Engineer: The target is a peptidoglycan-binding domain-containing protein from Actinomycetes, possibly just one domain of it, and the binder is a nanobody.

Target: MAVSVAMLGSGLLGVATATPASAATPTCDWVGSYAGAWVPMHRGTSTVNCNMVQGTNSPAVQKLQYSMNLCYGENLSLDGDFGPATKAALIRTQRKAGTPADGQYGPNTRTAMYHQAINGGCTRVP

Starting binder: QVQLVESGGGLVQAEGSLRLSCLVSGDVFSIATMGWYRQAPGKQREFVARILVLGEINYADSVRGRFTISKDNSKKTLYLQMGSLQPEDTAVYYCRLLSRGEYWGQGTQVTVSS

Modelled complex:
């Protein structure tokens, strides 16, 4: 997702410096093994630097739901649907993990929360 | 594969006690989040108590202070000690295990008479 803010000033100096578009963080839409855990991932680039927010549906959301159930005692349906219940559970998870509790999964939440470990149990990942 | 077998249910007088047991087969006991749920006739299944794989214990408000969840890793058994039982505790109690998959027991009936 690219966010471009172009500010065009009137006047001589043309201080229209377009703010550089922020590199868009892609949507997590897949699951991969990463640092010993099953982690939400962007399929196209295989990056774990990805986001999920309310309104998405994917295997990545399903894995997030599973990790919150397993590691944080949530009781979500594993439907892959990032709805209000998933958002509320994520807010609780973020509070326990000590990261801003905005109900959005991104790289800061990834590094703060425990995920389902491949060998069983829960572990944090970079 | 993974099987959960509950026992310890029965009929008990109000203010009485019961201990439920859930024997877990398979190699998942030490890497699982486990708990107890219950379902009274005509009601939705509700959470009672759980032990997270990370060690945290949670209780429903309706049972806090009266019920105690524990586990014995050597016996691969999850327990629910129920004290100060009341008629509203009457339900089928289910053991739940979450690890690589989700597993439920068949349930054990607890009936509390007034």

Where is the site?

Analyst: It spans the target's helical Tyr66 and Asn69 to Tyr72, the loop from Gly73 to Asn75, Lys96, and a stretch between Tyr114 and Cys122. Numbering is sequential along each chain. Every structure and binding verdict here is computed, not measured.

Engineer: Rate the binder's isoleucine in place of Leu52 (CDR2), with glycine in place of Ser99 (CDR3): positive, negative or null for affinity?

Analyst: Positive, the prediction says, making this the current lead. Leu52 packs against the target's Tyr72, while isoleucine, branching nearer the backbone, also reaches Cys71 and Gly73. Gly99 keeps the backbone hydrogen bond to Tyr66. The broader packing may explain the gain, though neither change is isolated.

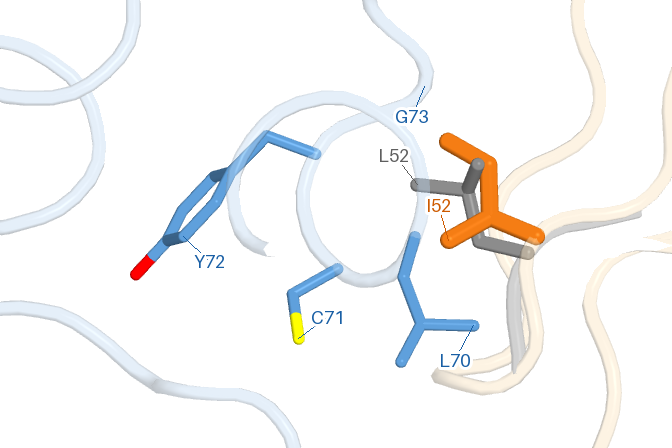
Isoleucine in place of Leu52 beside Cys71, Tyr72 and Gly73, with the old side chain gray, the new orange and target residues blue. The close-ups each come from a single predicted structure, whose polar contacts are dashed; the description keeps to bonds found in a majority of the models.

Engineer: Are lysine in place of Thr33 (CDR1) and leucine in place of Arg50 (CDR2) harmful or helpful?

Analyst: Very harmful, apparently: no reliable binding pose is predicted. Thr33 and Arg50 hydrogen-bond to the target's backbone at Leu70 and Gly73, respectively. Leucine's side chain cannot do that, and lysine may be too long to replace threonine.

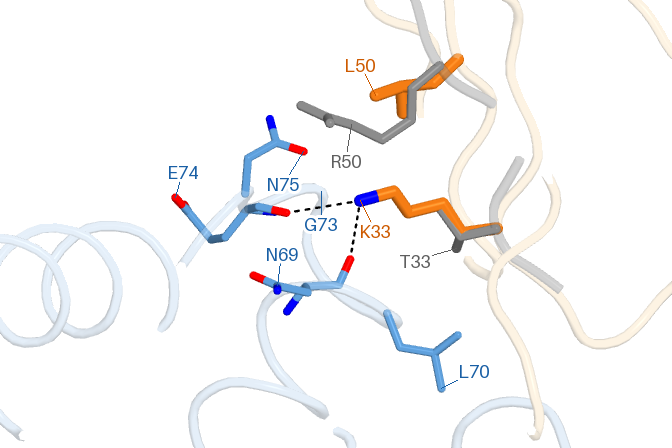
Lysine in place of Thr33 and leucine in place of Arg50, near the target's Leu70 and Gly73.

Engineer: Should I expect tyrosine in place of both Ile52 and Gly99, with threonine in place of CDR3's Leu98, to boost binding?

Analyst: No, expect a steep decline and an uncertain placement. Leu98 lies against the target's Tyr66, Asn69 and Leu70. Threonine offers less hydrophobic surface, and the new rings may crowd their neighbours.

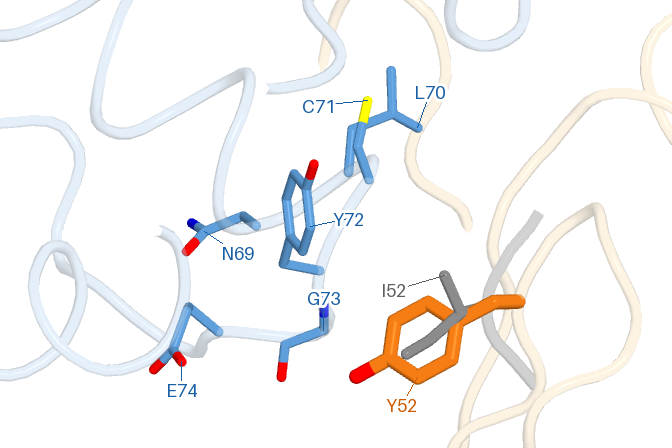
Tyrosine in place of Ile52, overlaid on the earlier pose near the target's Cys71 to Gly73.

Engineer: Would leucine in place of Ser30 and lysine in place of Ile31 (CDR1), plus isoleucine in place of Arg100 (CDR3), beat the current lead?

Analyst: Most likely, yes, and all three carry forward. Lys31 retains isoleucine's packing on the target's Gly120 and backbone bond to Gly121. Position 30 has no stable contact either way. Ile100, like arginine, only grazes the target, now including Gly120. These contacts don't explain the gain.

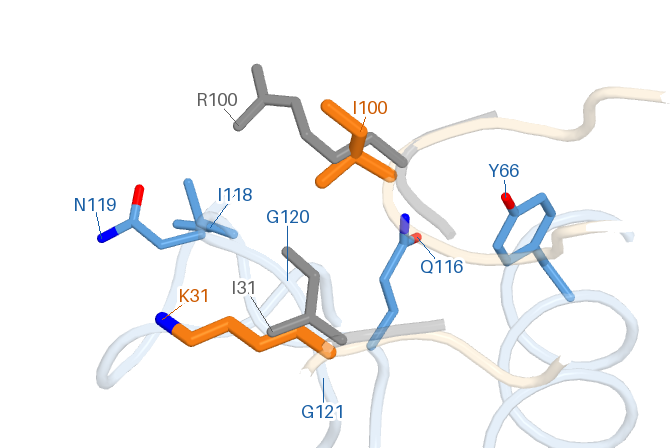
Isoleucine in place of Arg100 and lysine in place of Ile31, near the target's Tyr66, Gly120 and Gly121.

Engineer: With glutamate in place of Arg96 (CDR3) and isoleucine in place of Leu98, does the variant bind more tightly?

Analyst: No, far less tightly, as modelled. Glu96 gives up arginine's faint contact with the target's Asn75, and Ile98 keeps Tyr66 and Leu70 but loses Asn69. The binder's Arg50 gains a bond to Asn75, yet charge reversal or poorer fit seems to outweigh it.

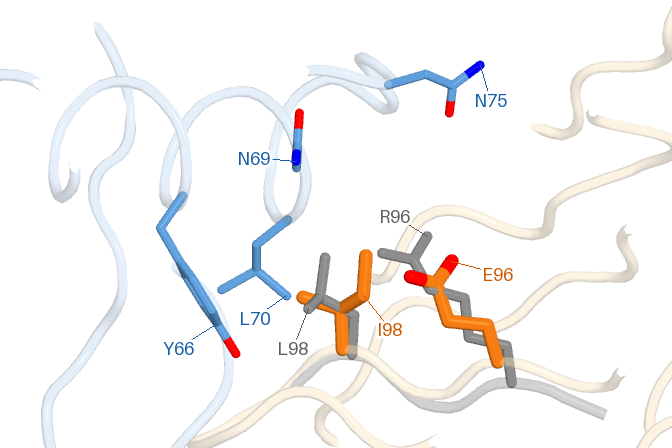
Isoleucine in place of Leu98 and glutamate in place of Arg96, near the target's Tyr66, Asn69, Leu70 and Asn75.

Engineer: Do glutamate in place of Ile52, isoleucine in place of Val53 (CDR2) and glycine in place of Leu98 impair binding?

Analyst: Yes, severely, in a prediction with no dependable pose. Val53 rests on the target's Leu70 and Cys122, where extra bulk may not fit. Glutamate brings charge to a nonpolar contact, and glycine removes Leu98's side chain entirely.

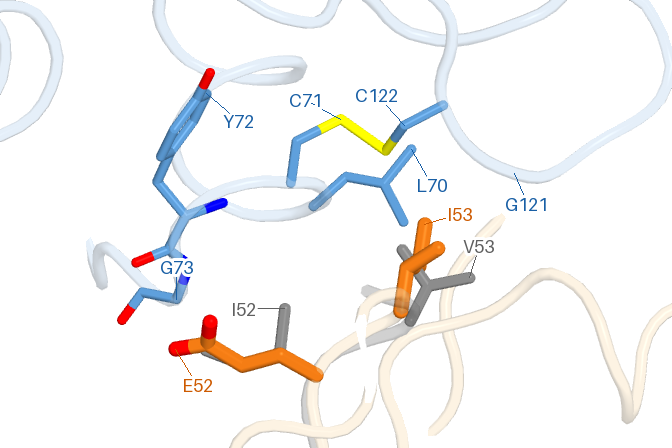
Glutamate in place of Ile52 and isoleucine in place of Val53, overlaid on the earlier pose near the target's Leu70 to Gly73 and Cys122.

Engineer: How do phenylalanine in place of Leu98 and proline in place of Gly101 (CDR3) rate for affinity?

Analyst: Strongly negative, most likely, and the pose is unresolved. Gly101 only brushes the target's Tyr66, but proline could distort the loop, while phenylalanine may fit the helix worse than leucine.

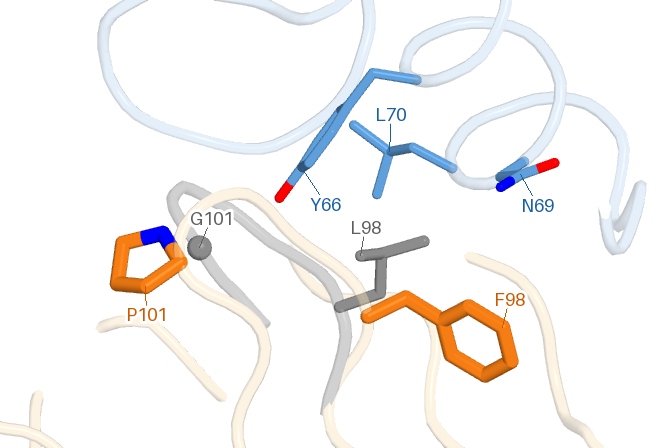
Phenylalanine in place of Leu98 and proline in place of Gly101, overlaid on the earlier pose by the target's Tyr66, Asn69 and Leu70.

Engineer: Is phenylalanine in place of Leu98 harmful or helpful alongside isoleucine in place of Leu54 (CDR2) and serine in place of Gly101?

Analyst: The combination is predicted to be very harmful, without a credible pose. Leu54 nestles against the target's Cys71, Tyr114 and Cys122, which may need its shape. Phenylalanine is a recurring suspect, but not a proven one.

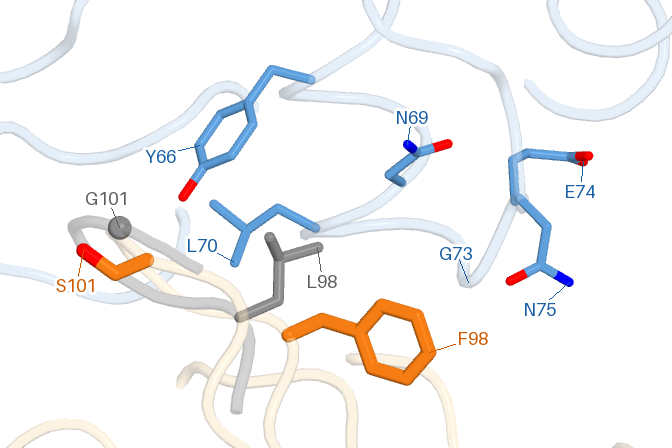
Phenylalanine in place of Leu98 and serine in place of Gly101, near the target's Tyr66, Asn69 and Leu70.

Engineer: Should glutamine in place of Ile52 and tyrosine in place of Gly99 boost binding?

Analyst: No, expect a large drop, with no trustworthy placement. Glutamine makes a hydrophobic contact polar. The current lead's Gly99 bonds through its backbone to the target's Tyr66 and Gln116, perhaps leaving no room for a ring.

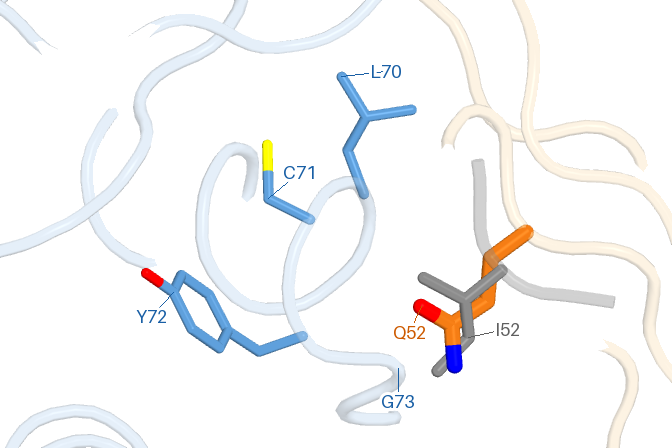
Glutamine in place of Ile52, near the target's Cys71 to Gly73.

Engineer: Would valine in place of Met34 (CDR1), with lysine in place of Arg50, outdo the current lead?

Analyst: Most likely, yes, so both are kept. Lys50 preserves arginine's packing and backbone bond at the target's Gly73 and adds a hydrogen bond to Asn75. That plausibly helps, though position 34, without steady target contact before or after, could act indirectly.

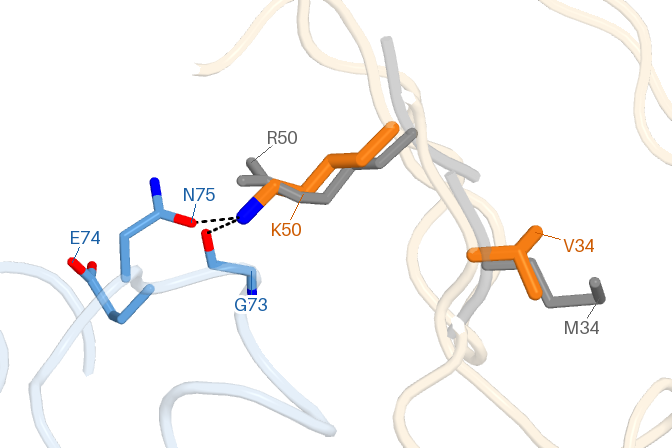
Lysine in place of Arg50 and valine in place of Met34, with the target's Gly73 to Asn75.

Engineer: Do glycine in place of Thr33 and valine in place of Leu98 give tighter binding?

Analyst: No, predicted binding is much weaker. Gly33 loses the bond to the target's Leu70, and shorter Val98 merely skims that residue. The binder's Tyr37–Asn75 and Gly99–Tyr66 bonds to the target vanish too, suggesting a wider loosening.

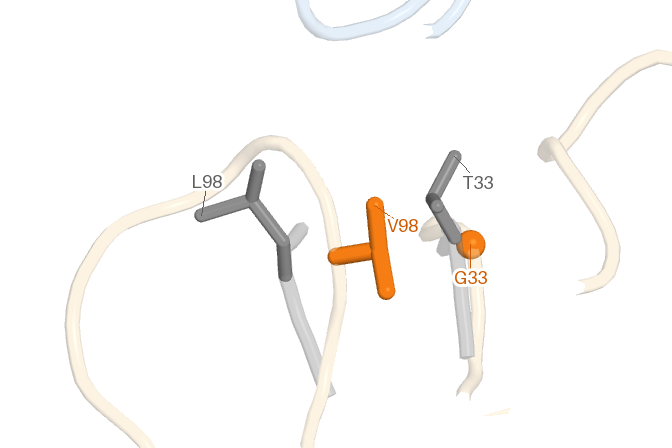
Valine in place of Leu98 and glycine in place of Thr33, with the old binder overlaid on the new pose.

Engineer: Do arginine in place of Lys50 and valine in place of Leu54 impair binding?

Analyst: Yes, the predicted loss is large. Arginine matches lysine's contacts, but Val54 loses the target's Tyr114 and scarcely reaches Cys71 and Cys122. The shortened side chain is the likelier cause.

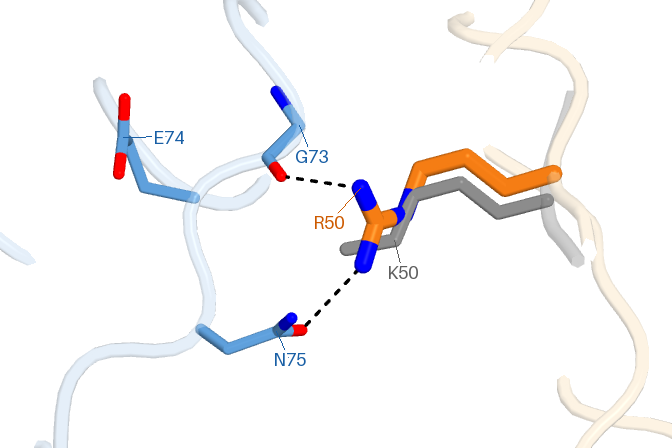
Arginine in place of Lys50, beside the target's Gly73 to Asn75.

Engineer: Rate asparagine in place of Lys50, with lysine in place of Leu54.

Analyst: Strongly negative for affinity, most likely. Asn50, seemingly too short, loses the bonds to the target's Gly73 and Asn75. Lys54 keeps Tyr114 but leaves the cysteines, and the binder's Val53 slips off Leu70.

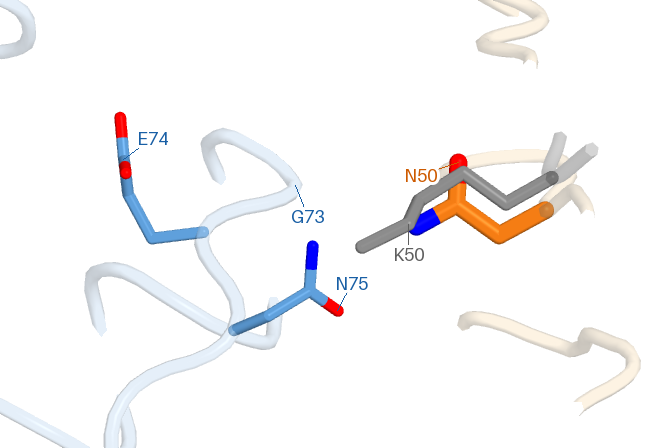
Asparagine in place of Lys50, near the target's Gly73 to Asn75.

Engineer: Harmful or helpful: tyrosine in place of Ala32 (CDR1), threonine in place of Asn58 (CDR2) and valine in place of Gly99?

Analyst: Very harmful, apparently; the prediction cannot place it with confidence. Ala32 and Asn58 lightly touch the target's Leu70 and Gly73, respectively. Added bulk at binder position 32 or 99 could obstruct a close approach.

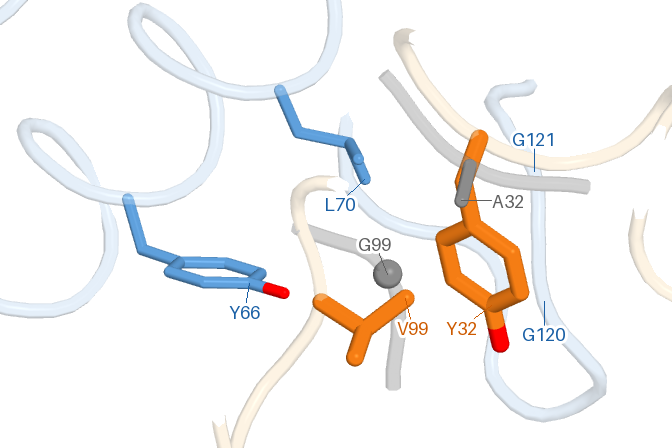
Valine in place of Gly99 and tyrosine in place of Ala32, near the target's Tyr66 and Leu70.

Engineer: Should I expect a boost from leucine in place of Ile52 and phenylalanine in place of Leu98?

Analyst: No, expect a sharp decline. Leu52 loses the target's Cys71. Phe98 meets the same residues as leucine, but the binder's Tyr37 and Gly101 lose their bonds to Asn75 and Tyr66. Despite new contacts elsewhere, the ring may seat the binder less well.

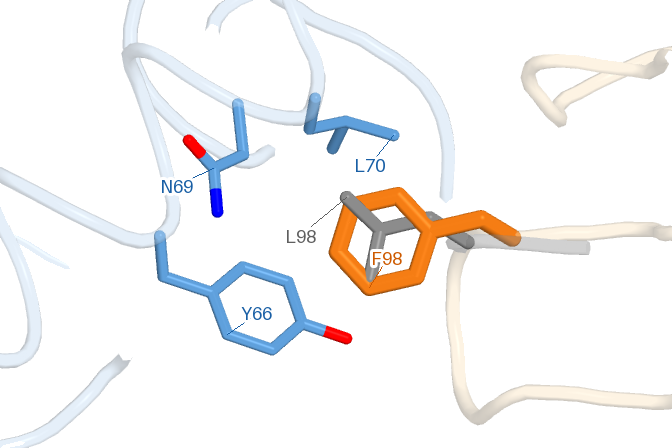
Phenylalanine in place of Leu98, against the target's Tyr66, Asn69 and Leu70.

Engineer: Would threonine in place of Ile52, with isoleucine in place of Val53, beat the current lead?

Analyst: Probably not; it would fall far short, and its pose is doubtful. Threonine shares isoleucine's branching but is smaller and polar, perhaps covering the target's Cys71 to Gly73 poorly. Ile53 might crowd Leu70.

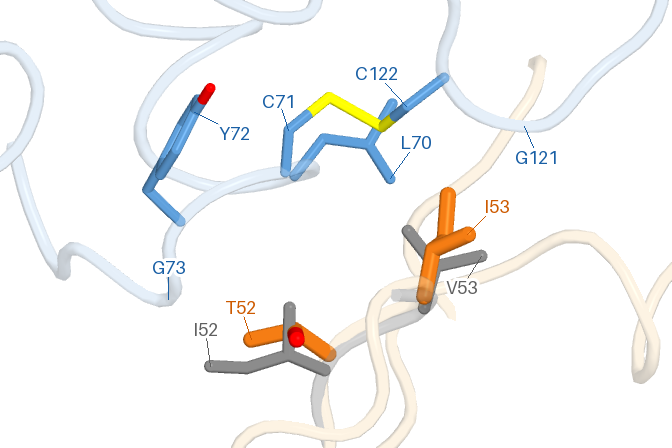
Threonine in place of Ile52 and isoleucine in place of Val53, near the target's Leu70 to Gly73.

Engineer: Does a variant with asparagine in place of Lys31 and methionine in place of Ile52 bind more tightly?

Analyst: No, far less tightly by prediction, with no convincing pose. Asparagine might lose the packing on the target's Gly120, and flexible methionine may not reproduce isoleucine's compact fit.

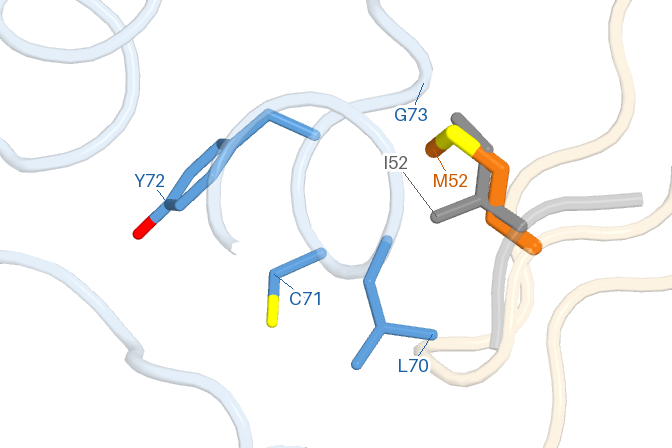
Methionine in place of Ile52, near the target's Cys71 to Gly73.

Engineer: Which design is best overall?

Analyst: The one that gathers Leu30, Lys31, Val34, Lys50, Ile52, Gly99 and Ile100. Its predicted binding is far better than the start's, with moderate confidence in the interface.

Final binder: QVQLVESGGGLVQAEGSLRLSCLVSGDVFLKATVGWYRQAPGKQREFVAKIIVLGEINYADSVRGRFTISKDNSKKTLYLQMGSLQPEDTAVYYCRLLGIGEYWGQGTQVTVSS

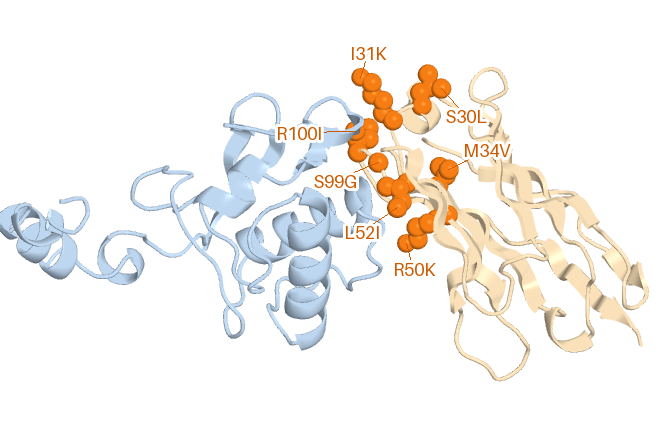
The final complex, target pale blue and binder pale orange, with changed side chains as orange spheres.

Engineer: What does this target want from a binder?

Analyst: The predictions favor closely fitting aliphatic side chains: the binder's Leu98 on Tyr66, Asn69 and Leu70, Ile52 on Cys71 to Gly73, Val53 on Leu70, and Leu54 on Cys71, Tyr114 and Cys122. Around them, they favor a long hydrogen-bond donor at 50 reaching Gly73 and Asn75, bonds from Thr33 to Leu70 and Tyr37 to Asn75, and Glu56's salt bridge to Lys96. The binder's backbone bonds to Gly121 from position 31, and to Tyr66 from Gly99 and Gly101.

They disfavor polar or aromatic residues at 52, shorter ones at 50 or 54, bulk at 99, and every tried replacement of Leu98. Since changes always come in groups, each individual preference remains an inference.